A phenylalanine one place from the end of the chain is the most distinctive residue of this site, a largely helical surface where leucines lie among arginines and lysines. The target is a putative thioredoxin from Hyphomicrobiales, possibly just one domain of it.

Target sequence: MKDDPKNIPVIVGLATCLFEMGDVDKAHTLLDDASVDNKEDPRIKAVLARIKLGEQVKKLADPVVLEKRVEKNPDNHQARFDLAIVYNAQGKHAAAADTLLTIIEADRNWKDGDACKQLLQFFDIWGPKNKVTCSARRKLSALLFS

The starting design is a 73-residue minibinder: SELKIIMLIAEDIFEFLEEEAEDGDKEEALELLEEVLENYFDFFKENSGSESAEFVKEFLRRLEELYEKVKNN

All structures and effects described here come from computational prediction and assessment of the interface, not from measurement.

## Mutant 1: E2K/I5M

Binder E2 and I5, both in helix 1, have no assignable contacts, because the starting design cannot be placed reliably on the target. With the first reversed in charge and the second changed to flexible methionine, predicted affinity decreases. The placement stays uncertain, so contacts cannot explain the loss.

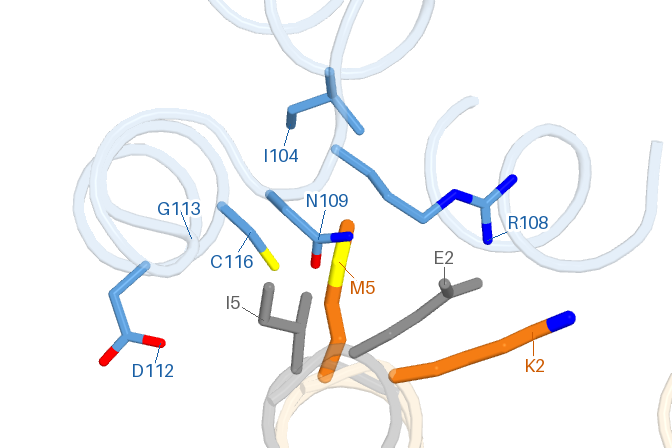
E2K/I5M near target R108, N109 and C116, with old side chains in gray, new ones in orange and target residues in blue. Only one of the repeated predictions is pictured each time, with dashes for its possible hydrogen bonds; the text counts only contacts that most of the models share.

## Mutant 2: F16S/E28F

This pair removes an aromatic ring from helix 1 of the starting design and adds one to helix 2, at positions with no known partners. The predicted effect is negative. No dependable binding mode emerges, and the two substitutions cannot be judged separately.

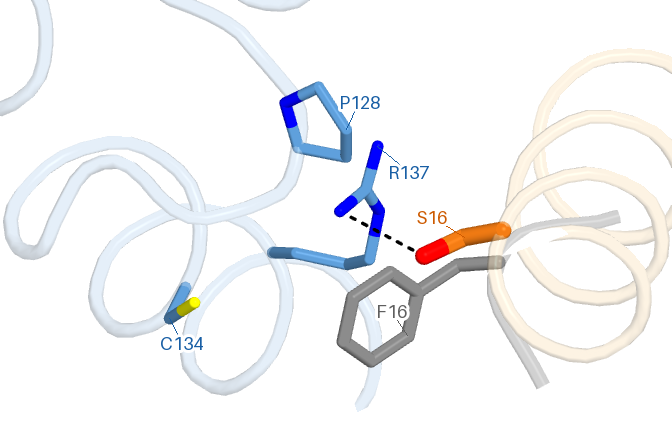
F16S with target P128, C134 and R137.

## Mutant 3: E2D/I5L

Binder E2 and I5, still without defined contacts, change conservatively to a shorter acid and an isomer of isoleucine. Predicted affinity decreases. The complex remains unresolved, and either substitution could be responsible.

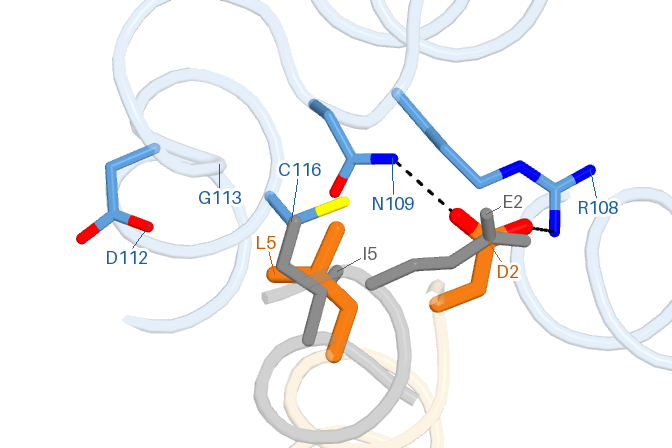
E2D/I5L beside target R108, N109, G113 and C116.

## Mutant 4: F16Y/E35A

Binder F16 gains a hydroxyl while E35, in helix 2, is cut back to alanine; neither has an established partner. Relative to the starting design, the predicted effect is negative. There is no trustworthy pose from which to infer a reason.

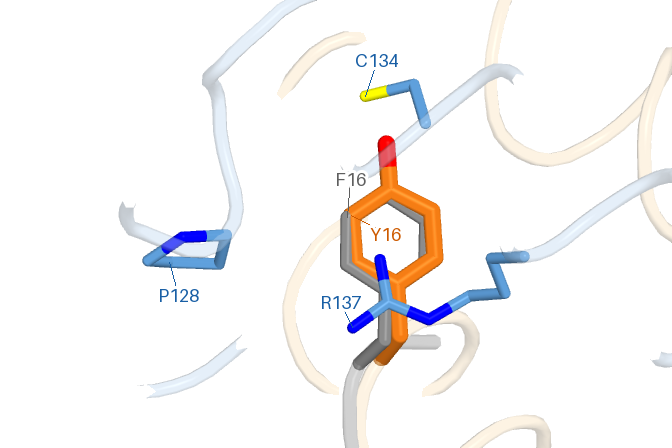
F16Y near target P128, C134 and R137.

## Mutant 5: E2R

A long, positive arginine replaces binder E2, whose contacts are undefined. This substitution alone decreases predicted affinity. Both mutants with a cation here fare worse, which might reflect repulsion from a site rich in basic residues, although neither has a pose firm enough to show it.

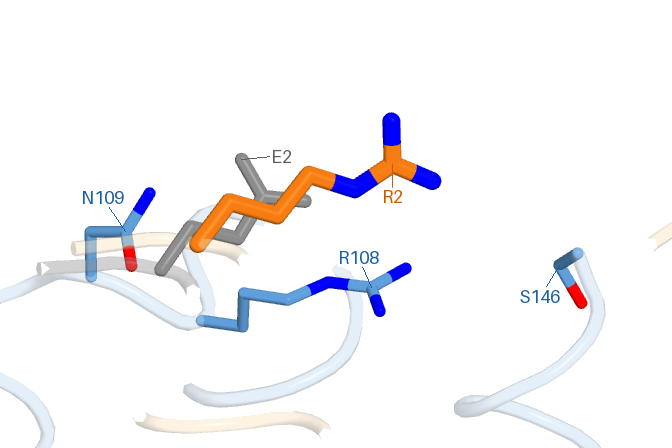
E2R with target R108, N109 and S146.

## Mutant 6: L32I

In binder helix 2, L32 has no known target neighbor, and isoleucine moves its branch point closer to the backbone. The predicted effect is negative. Docking is still uncertain; isoleucine's weaker preference for helices is one possible cause.

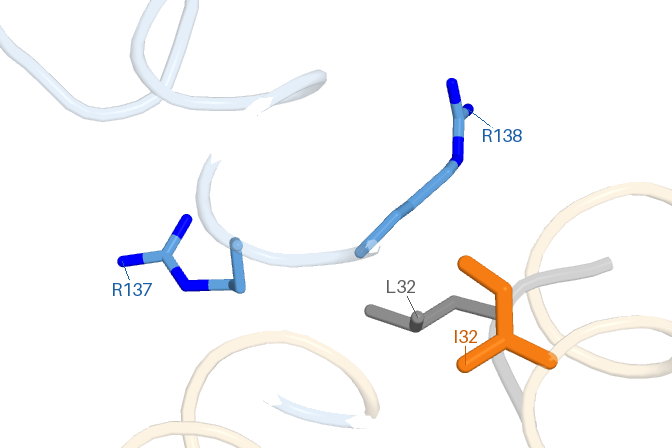
L32I alongside target R137 and R138.

## Mutant 7: E31Q

Binder E31, another helix 2 residue without assigned contacts, loses its charge but keeps its size. Predicted affinity is essentially unchanged. The binder still has no settled position, and the starting sequence remains the best design so far.

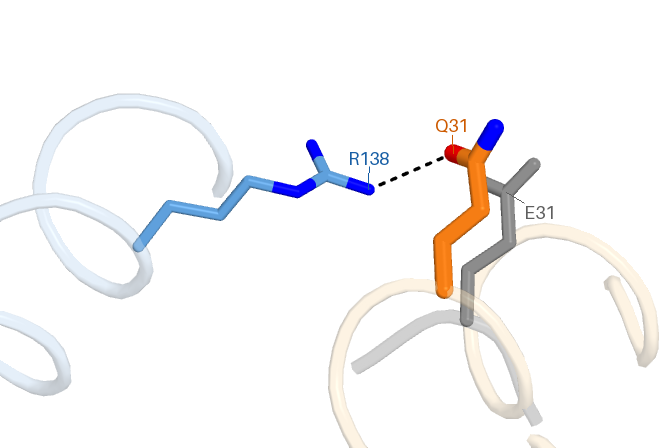
E31Q and target R138.

## Mutant 8: E2D/F16W

In helix 1 of the unplaced starting design, E2 is shortened and F16 is enlarged to tryptophan. Predicted affinity increases greatly, making this the best design so far.

The binder now adopts a defined pose. Its D2 forms a salt bridge with target R108 and rests against N109, with hydrogen bonding to that residue that also involves the backbone. Binder W16 lies against target R137 and R138, whose long side chains and flat charged groups suit a broad indole ring. The two positions plausibly anchor the helix at well-separated points. E2D brings no gain when paired with I5L, which hints at a role for tryptophan, but neither substitution is tested alone.

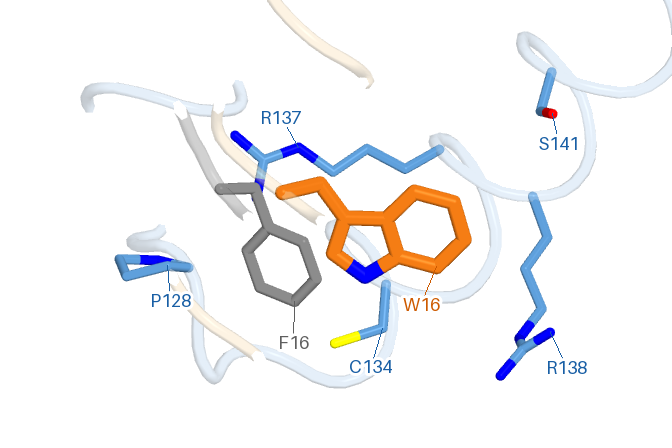
F16W among target P128, C134, R137, R138 and S141.

## Mutant 9: D23G

With E2D/F16W carried forward, glycine replaces binder D23, a helix 1 residue that only grazes target K129. The predicted effect is neutral, and the substitution is not kept. G23 makes no lasting contact, suggesting that the aspartate contributes little despite the nearby positive charge.

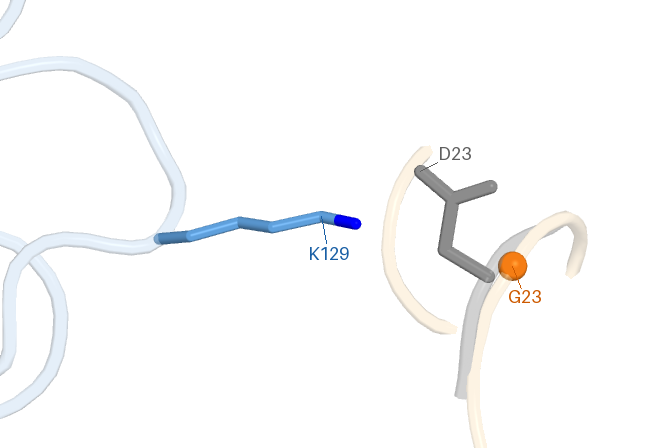
D23G next to target K129.

## Mutant 10: I9W/I13Q

Binder I9 sits against target C116, L140 and L144, while I13, a turn along the helix, meets target S141. Making the first much bulkier and the second polar decreases predicted affinity sharply. The pose is no longer reliable. Tryptophan may overfill the hydrophobic patch, though the glutamine could also contribute.

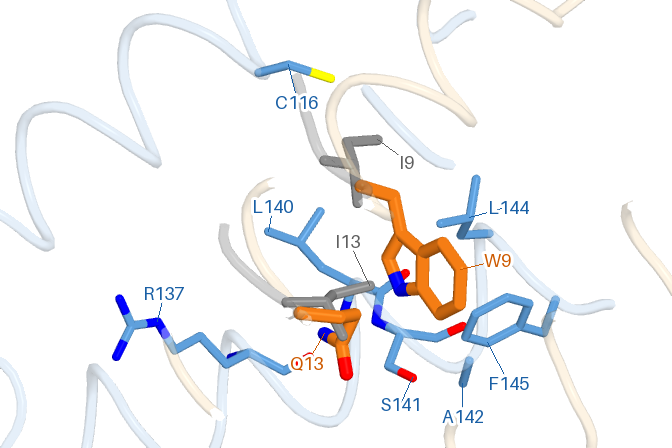
I9W/I13Q laid onto the earlier design's pose, with target C116, L140, S141 and L144.

## Mutant 11: S1H/D2T

At the binder's N-terminus, S1 brushes target N109 and D112, and D2 holds the salt bridge to R108 and the hydrogen bonds to N109. Histidine and threonine in their places have a strongly negative predicted effect. The binder loses its defined placement. Threonine cannot supply the charge that pairs with R108, a likely cause that cannot be separated from S1H.

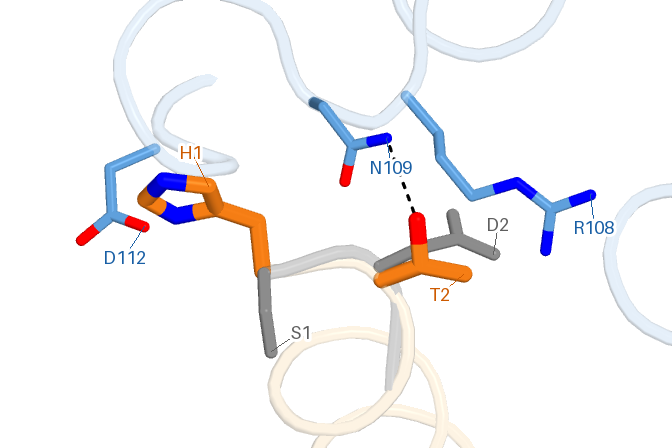
S1H/D2T by target R108, N109 and D112.

## Mutant 12: D12Y

Tyrosine replaces binder D12, which lies against target L120 and F123 and forms a salt bridge with R137. A large decrease in predicted affinity follows, and the pose becomes uncertain. Although the hydrophobic neighbors might seem to invite a ring, this position probably needs the negative charge, the small size of aspartate, or both.

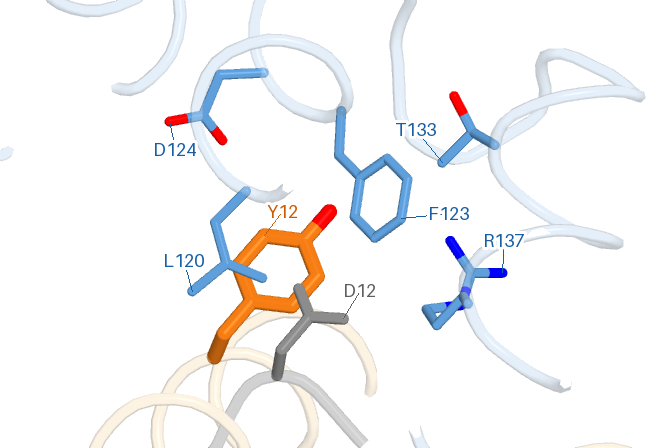
D12Y with target L120, F123, D124 and R137.

## Mutant 13: I9F/N39T

Binder I9, in contact with target C116, L140 and L144, becomes phenylalanine, and N39, which reaches target F145 from helix 2, becomes threonine. The predicted effect is negative and large. No convincing pose survives. A rigid ring may fit poorly where isoleucine sits, while the branched threonine could disturb helix 2.

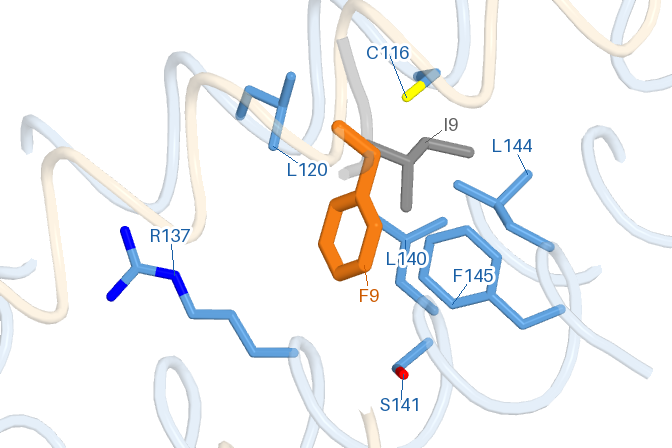
I9F amid target C116, L120, L140 and L144.

## Mutant 14: E15Q/Y40F

Binder E15, in marginal contact with target R137, loses its charge. Y40, in helix 2 and without a consistent target partner, loses its hydroxyl. Predicted affinity increases, and both substitutions join the best design so far.

Q15 remains at the fringe of target R137, but F40 now nestles against target L144 and F145. Removing the hydroxyl plausibly lets the ring settle on this nonpolar surface, although E15Q may share the credit. The gain comes despite binder I6 losing contact with target R108, and binder I9 with target C116.

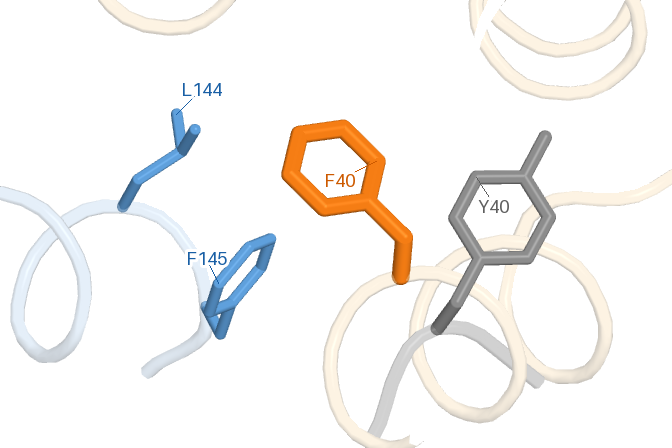
Y40F beside target L144 and F145.

## Mutant 15: I9F/F43L

In the updated design, binder I9 touches target L140 and L144, and F43, in helix 2, touches target F145. Adding a ring at the first position while removing one at the second greatly decreases predicted affinity. The binder can no longer be placed with confidence. Every mutant with an aromatic residue at position 9 loses its pose, which suggests crowding, though each carries a second substitution.

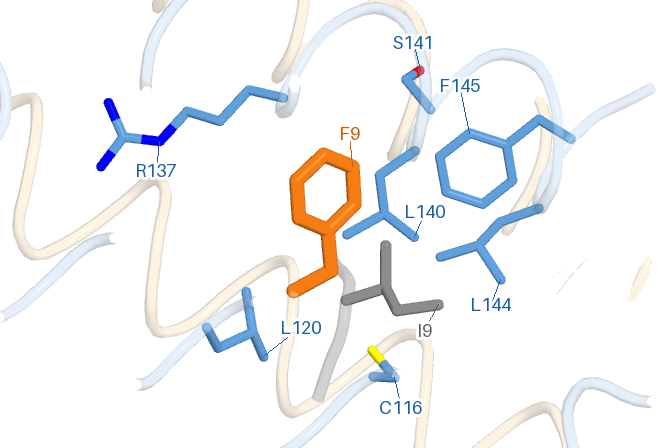
I9F with target L140, L144 and F145.

## Mutant 16: V36A

Binder V36, in helix 2, makes only glancing contact with target S141 and is trimmed to alanine. The predicted effect is positive, and this becomes the best design so far. A36 has no persistent target contact itself, but binder F43 now reaches target L144 as well as F145. The benefit therefore seems indirect: alanine may let helix 2 sit more snugly, or may stabilize it through its strong helical preference.

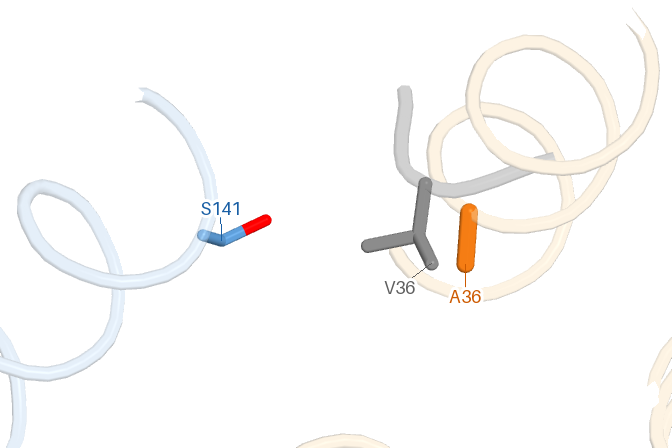
V36A near target S141.

## Mutant 17: D12S/F43S

Serine replaces both binder D12, which engages target L120, F123 and R137, and binder F43, which covers target L144 and F145. Predicted affinity decreases steeply, so neither substitution is kept.

S12 retains only target L120 and has no salt bridge. S43 still touches target F145 and hydrogen bonds to its backbone, but loses L144. Elsewhere, binder I6 and V56 gain contact with target F145, and binder E35 forms a salt bridge with target R138, while binder L8, E19 and N39 lose their packing against target K117, P128 and F145, respectively. The rearranged interface apparently cannot make up for the missing charge pair and aromatic surface.

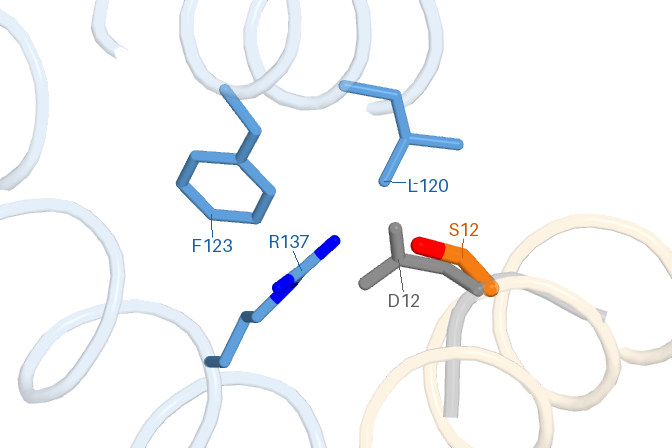
D12S with target L120, F123 and R137.

## The resulting design

The best design overall is mutant 16, which carries E2D/E15Q/F16W/V36A/Y40F. Its modelled interface is confident, and its predicted affinity is far above that of the starting design.

Final sequence: SDLKIIMLIAEDIFQWLEEEAEDGDKEEALELLEEALENFFDFFKENSGSESAEFVKEFLRRLEELYEKVKNN

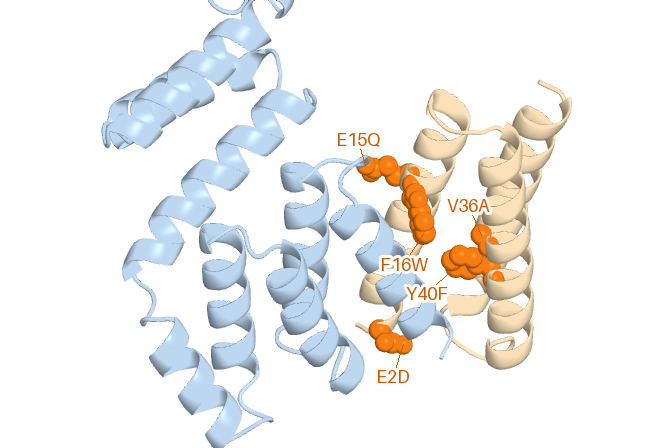
The whole final complex, with the target in pale blue, the binder in pale orange and side chains that differ from the start as orange spheres.

## What this target wants

The predictions favor a helix that combines acids for the target's arginines with aliphatic residues for its hydrophobic surface. Binder D2 pairs with target R108 and hydrogen bonds to N109, binder D12 and E19 pair with target R137, and W16 lays a large ring against target R137 and R138. Along the same helix, I5 meets the target around G113 and C116, I6 meets L144, L8 meets K117 and I13 meets S141. Binder I9 rests on target L140 and L144, and in the final model on C116 again.

From helix 2, the predictions favor phenylalanines at binder positions 40 and 43 against target L144 and F145, with N39 alongside and a small alanine at position 36.

The clearest thing to avoid is trading binder D12 for a bulky, uncharged ring. Paired substitutions also argue, less directly, against aromatic residues at position 9, removing the acid at position 2 and shrinking F43.